User: The target is a DUF2591 domain-containing protein from Pseudomonas.

Target sequence: MTDLIEVKTADLAGEALNWAVAVVAHGKVYVYPDGGLCPPEGTVSMNDDDGTLWVNSGGFHPKDQWAPSTNWAQGGPLFDEHWPTFSFAEGLVRAEVIVASGQMFSAIGPDYLVAACRAIVAARHGEPINVPKELTP

Starting antibody Fv, numbered sequentially along each chain: VH: EVQLVQSGGDLVQPGGSLRLSCAVSGFTRSSKTMTWVRQAPGRGLEWVSLINLLGETYYADSVKGRFTISRDNSKNTLYLQMNSLRVEDTAVYYCARNVWSPLTGKLRSYWGQGTLVTVSS VL: DIQMTQSPSALSASVGDRVTITCQASQDLYSYRNWYQQKPGKAPKLLIYDTSKLQTGVPSRFSGGGSGTDFTFTISSLQPEDIATYYCHQKGEGLWTFGQGTKVELK

Reply: Every structure and effect described here comes from computational prediction of the interface, not from measurement.

User: VH N52, in CDR-H2, has no stable contact with the target. Would you expect N52M to destabilise the complex?

Reply: Yes, the complex is likely destabilised, and the starting design remains the current lead. The model cannot place the mutant with confidence. A longer, nonpolar side chain may fit this loop poorly, but no contact explains the result.

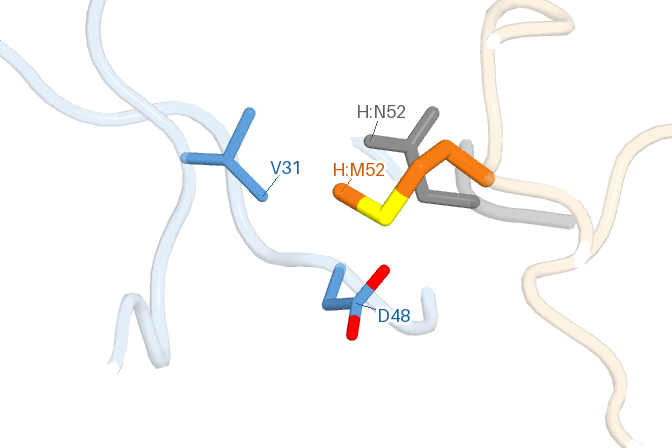
VH N52M overlaid on the earlier pose near target V31 and D48, with the old side chain gray, the new one orange and target residues blue. These views use one predicted model apiece and draw its polar contacts as dashes; the text follows the consensus of the predictions, so the two can differ.

User: VL G92, in CDR-L3, only grazes target G36. Following G92H, how does the binder compare with the current lead?

Reply: It is predicted to bind comparably, so the mutation is not kept. Histidine rests against target G36, but VH L54 loses target P132 and VH R97 loses its salt bridge to target D49. Gains and losses may cancel.

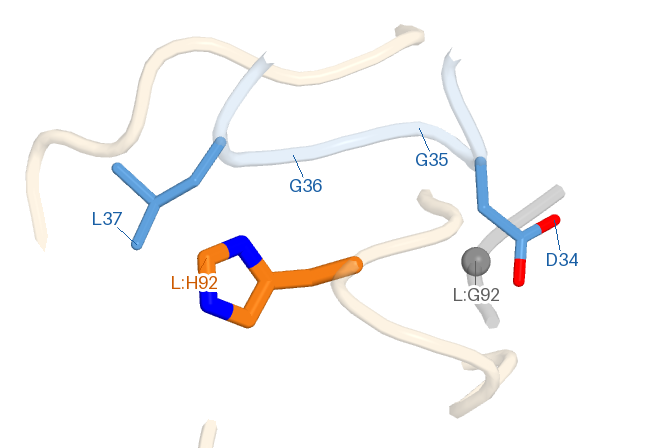
VL G92H with target D34, G35, G36 and L37.

User: VL Y32, in CDR-L1, lies against target P33 and H61. Describe the binding consequence of Y32G.

Reply: None, as predicted, and the lead stands. Glycine makes no lasting contact, but VL K53 gains a hydrogen bond to target H61 and VL E93 a salt bridge to target K28. These may compensate for the missing ring.

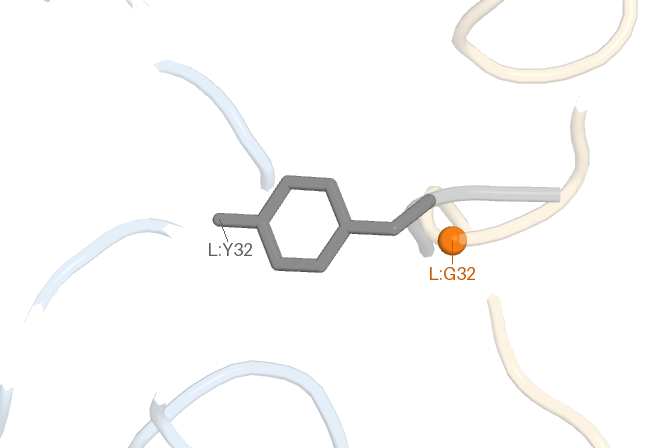
VL Y32G, with the old binder overlaid on the new pose and no target residue close enough to draw.

User: VH L54, in CDR-H2, sits against target V31 and P132. How would L54G change the interaction?

Reply: It would likely weaken it, so leucine stays. No reliable pose emerges. Glycine probably leaves a hydrophobic patch uncovered and makes the loop more flexible.

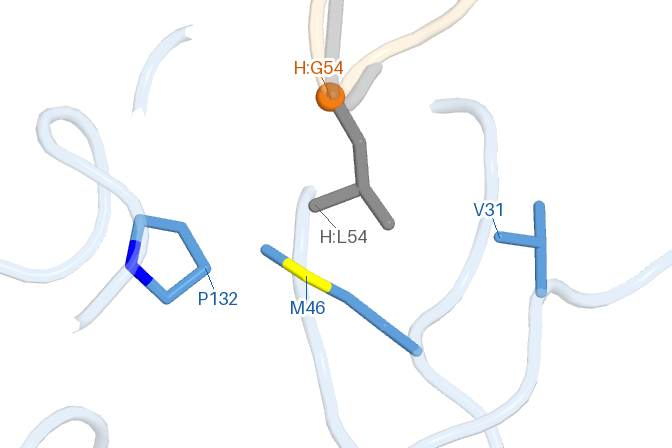
VH L54G overlaid on the earlier pose, with target V31, M46 and P132.

User: VH R29, in CDR-H1, lies against target D50 and E134, hydrogen-bonding to the former's backbone and forming a salt bridge with the latter. VH G105, in CDR-H3, brushes target H61. What is the expected binding outcome of R29K with G105S?

Reply: Probably unchanged binding, and neither is adopted. Lysine only skims target D49, D50 and E134, while serine still brushes H61. VH W100 gains contact with target H61, while the VH L54 contact with target P132 and the VH R97 bridge to target D49 disappear. Arginine's bonds may be dispensable here, though the two mutations' effects cannot be separated.

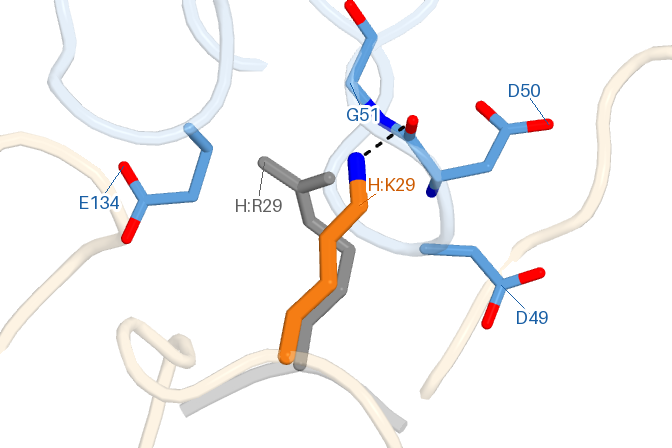
VH R29K, with the old binder overlaid on the new pose, near target D49, D50, G51 and E134.

User: Back to VL Y32, which touches target P33 and H61. Would you expect Y32F to destabilise the complex?

Reply: No, the complex is likely stabilised, and this mutant becomes the current lead. The ring now meets target F60. Without its hydroxyl, it may settle more easily against this aromatic neighbor. Since glycine was tolerated, the ring seems useful but not essential.

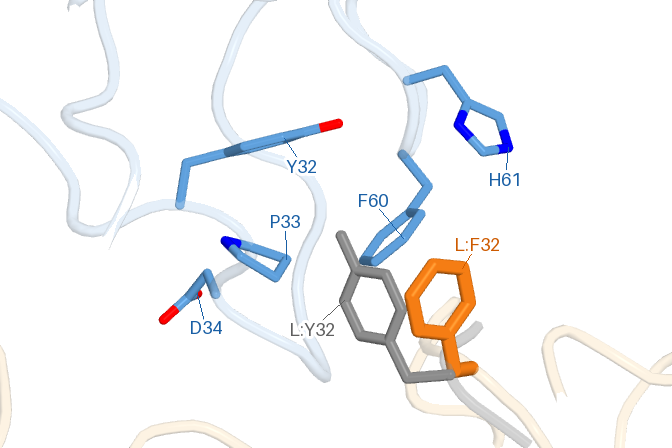
VL Y32F with target Y32, P33, D34, F60 and H61.

User: VH L53, in CDR-H2, nestles against target V31, M46 and D48. Following L53G, how does the binder compare with the current lead?

Reply: It is predicted to bind far worse and is discarded. The model finds no convincing placement. Leucine probably provides a well-fitted hydrophobic anchor on target V31 and M46, which glycine cannot supply.

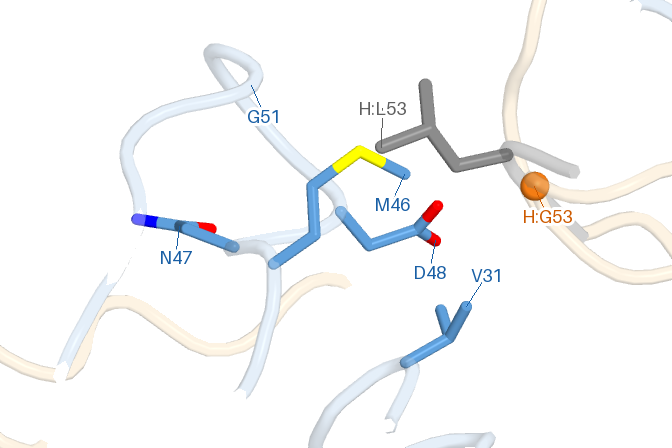
VH L53G with target V31, M46, N47, D48 and G51.

User: VH G55, in the same loop, lightly touches target M1 and D3. Describe the binding consequence of G55N.

Reply: Decline, and a large predicted one, so glycine stays. The pose becomes uncertain. The turn may need glycine's backbone freedom, or a side chain may crowd the target's N-terminus.

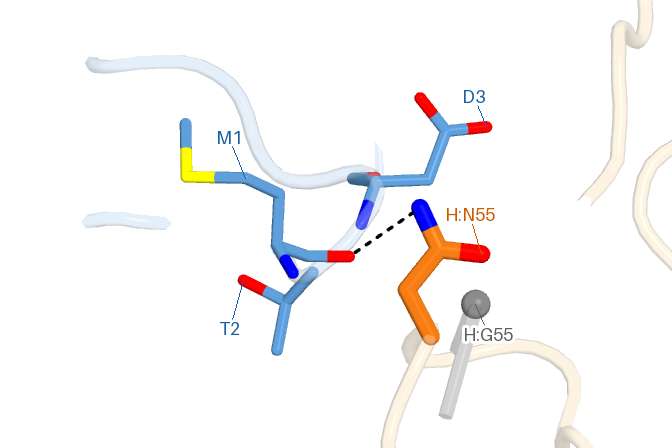
VH G55N with target M1, T2 and D3.

User: VL L29, in CDR-L1, rests on target G36. How would L29Y change the interaction?

Reply: It would likely weaken it, leaving the lead unchanged. Tyrosine keeps the G36 contact and VL Y30 picks up target F60, while VH L54 loses target P132. These shifts do not clearly explain the result; the larger ring may disturb the loop.

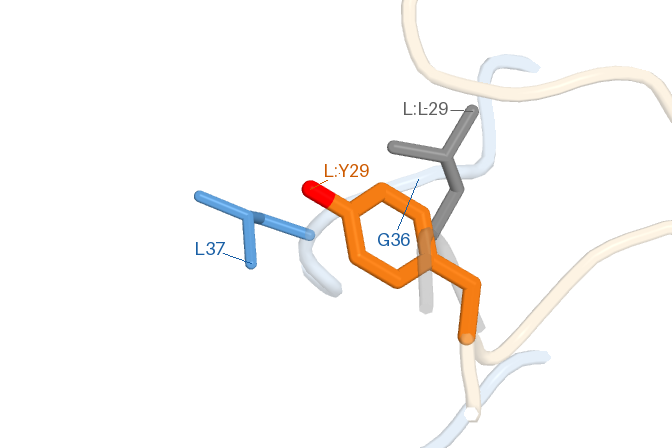
VL L29Y with target G36 and L37.

User: VL K91, in CDR-L3, hydrogen-bonds to the backbone of target D34 and lies against G35. What is the expected binding outcome of K91N?

Reply: Probably improved binding, and the mutation joins VL Y32F in the current lead. Asparagine itself holds no stable contact here. However, VL Y30 gains target G59, and VL D50 meets and hydrogen-bonds to target H61. VH R29 loses a hydrogen bond to the target E134 backbone, VH L54 loses target P132, and VH P102 loses target P62. The shorter side chain may let VL settle closer to the target's G59–H61 loop.

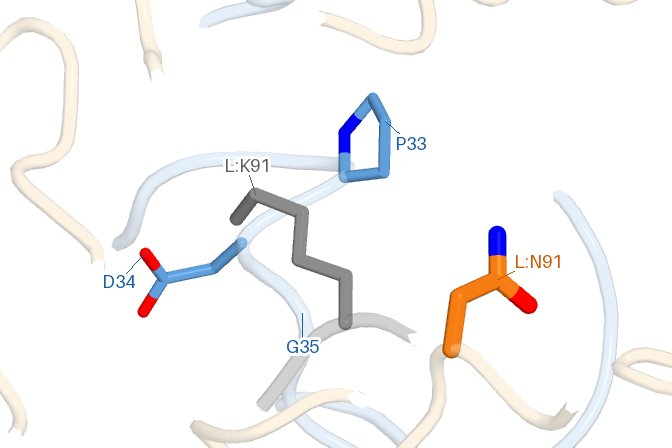
VL K91N with target P33, D34 and G35.

User: VL Y30, in CDR-L1, now leans on target G59. Would you expect Y30K to destabilise the complex?

Reply: Yes, the complex is likely destabilised, so the lead keeps tyrosine. Lysine only grazes target C38, G58 and F60. VH P102 regains target P62 and VL F32 meets target F60, but VL D50 no longer rests on target H61. In this setting, lysine seems to find nothing to replace the ring's contact.

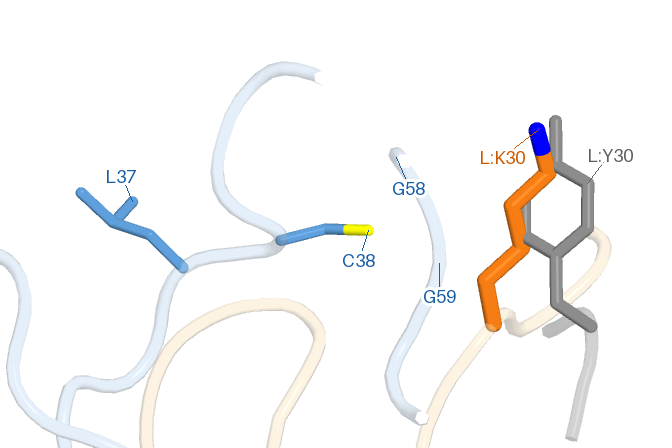
VL Y30K with target L37, C38, G58 and G59.

User: In CDR-H3, VH W100 contacts target Y32, P33, H61 and P62, while VH L103 has no persistent partner. Following W100Y with L103R, how does the binder compare with the current lead?

Reply: It is predicted to bind better, and both mutations enter the lead. VH Y100 keeps target Y32, P33 and H61, adding a hydrogen bond to H61 and another from its own backbone to N47. VH R103 lies against target W54. VL G92 and E93 lose their contacts with target L37. Tyrosine combines aromatic packing with polar bonding, and arginine suits a tryptophan near acidic residues, but neither can be credited alone.

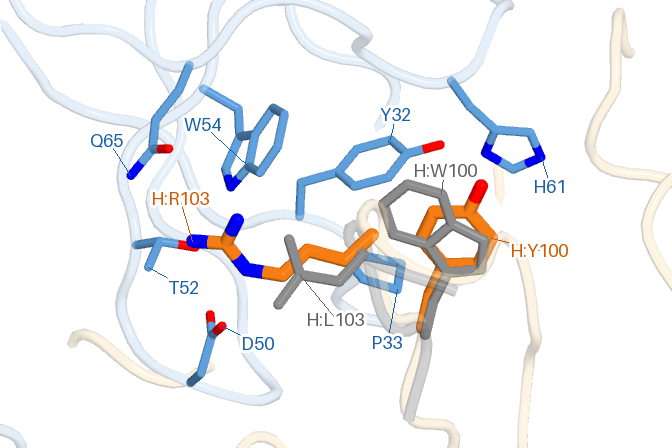
VH W100Y and L103R with target Y32, P33, D50, T52, W54, H61 and Q65.

User: VL F32 now sits against target Y32 and G59. Describe the binding consequence of F32P.

Reply: Decline, by prediction, so phenylalanine stays. Proline makes only glancing contact with target F60. VH Y100 gains target F60 and VH P102 gains target P62, but VL Y30 and D50 lose their packing on target G59 and H61, and VH E56 loses its salt bridge to target K28. Because glycine was tolerated earlier, proline's rigid backbone may matter more than the lost ring.

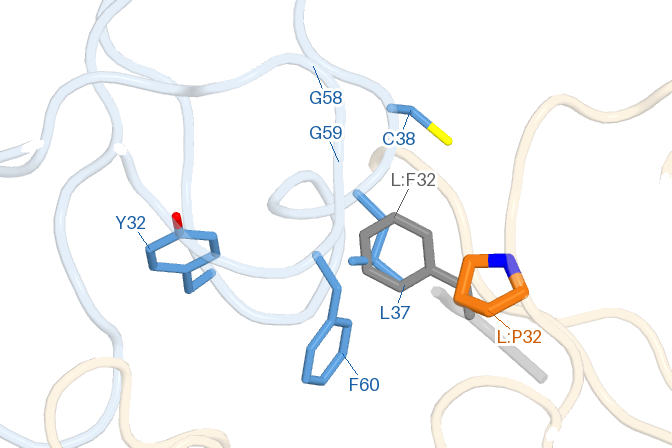
VL F32P with target Y32, L37, C38, G58, G59 and F60.

User: VH L53 currently touches target V31 and M46. How would L53W change the interaction?

Reply: It would likely weaken it greatly, and leucine is retained. Tryptophan keeps both contacts and also reaches target D48 and P132, so touching more does not mean fitting better. With glycine also strongly disfavored, the site appears to need a medium-sized hydrophobic side chain.

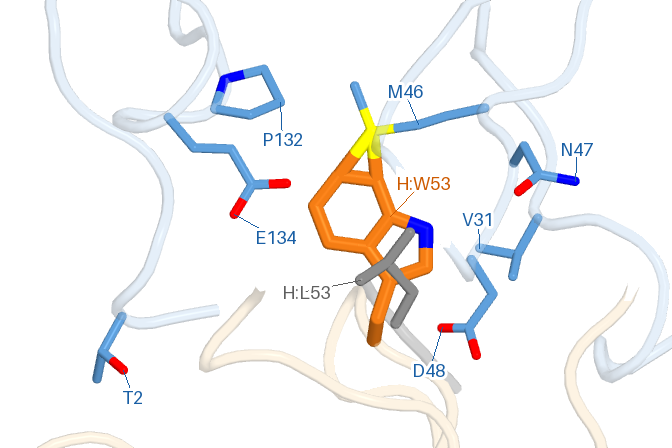
VH L53W with target T2, V31, M46, N47, D48, P132 and E134.

User: VL N91 now just brushes target L37. What is the expected binding outcome of N91P?

Reply: Probably much diminished binding, so asparagine stays. Proline has no stable contact. VH R29 gains a hydrogen bond to the target D50 backbone, but VH L54 loses target W19, VH E56 loses its bridge to target K28, and VL F32 loses target Y32. Proline may distort CDR-L3 and shift the whole Fv, so being shorter than lysine is apparently not enough.

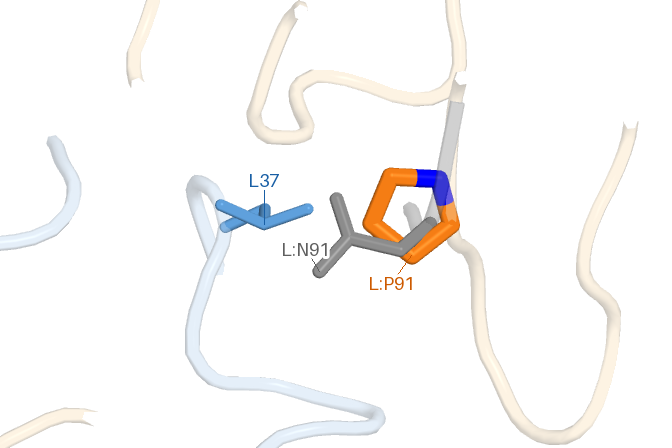
VL N91P, with the old binder overlaid on the new pose, near target L37.

User: VL Y30 still leans on target G59. Would you expect Y30K to destabilise the complex with the present lead?

Reply: No, the complex is likely stabilised, and this mutant becomes the current lead. Lysine now hydrogen-bonds to the backbone of target G58 and lies along G59 and F60. The same mutation was unfavorable before VH W100Y and L103R arrived. Those may position the Fv so that lysine can reach the backbone carbonyl, although that link is an inference.

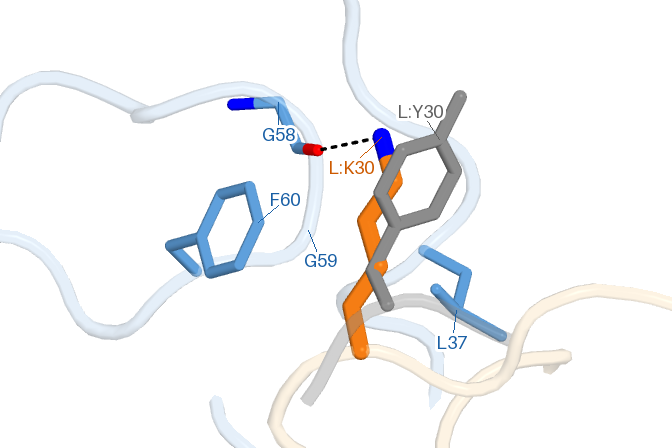
VL Y30K with target L37, G58, G59 and F60.

User: Which design is best overall?

Reply: That last mutant, carrying VH W100Y and L103R with VL Y30K, Y32F and K91N. It is predicted to bind far better than the starting design, with a confidently modelled interface.

Final sequence: VH: EVQLVQSGGDLVQPGGSLRLSCAVSGFTRSSKTMTWVRQAPGRGLEWVSLINLLGETYYADSVKGRFTISRDNSKNTLYLQMNSLRVEDTAVYYCARNVYSPRTGKLRSYWGQGTLVTVSS VL: DIQMTQSPSALSASVGDRVTITCQASQDLKSFRNWYQQKPGKAPKLLIYDTSKLQTGVPSRFSGGGSGTDFTFTISSLQPEDIATYYCHQNGEGLWTFGQGTKVELK

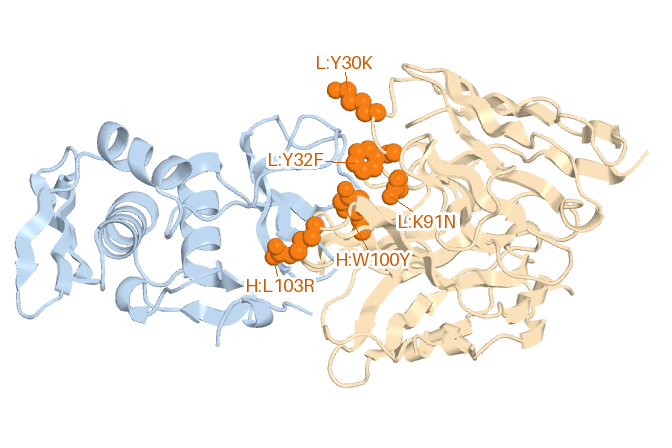
The whole final complex, with the target pale blue, the binder pale orange and side chains that differ from the start as orange spheres.

User: What does this target want from a binder?

Reply: The predictions favor a closely fitted CDR-H2: leucine at VH 53 against target V31 and M46, leucine at VH 54 against target W19 and V31, and the original VH N52 and G55.

In CDR-H3, they favor VH Y100 against target Y32, P33 and H61, together with VH R103 against target W54. In the final model, arginines surround the target's acidic residues: VH R97 pairs with D48, R108 with D49, R103 with D50 and R29 with E134. None of these bridges is tested in isolation.

Along the target's G58–H61 loop, they favor phenylalanine at VL 32 and, once CDR-H3 carries its mutations, lysine at VL 30, with VL D50 bonding to target H61. VL 91 suits a short polar residue, with asparagine hydrogen-bonding to target D34 in the final model.

They argue against glycine at VH 53 or 54, tryptophan at VH 53, methionine at VH 52, asparagine at VH 55, tyrosine at VL 29, and proline at VL 32 or 91.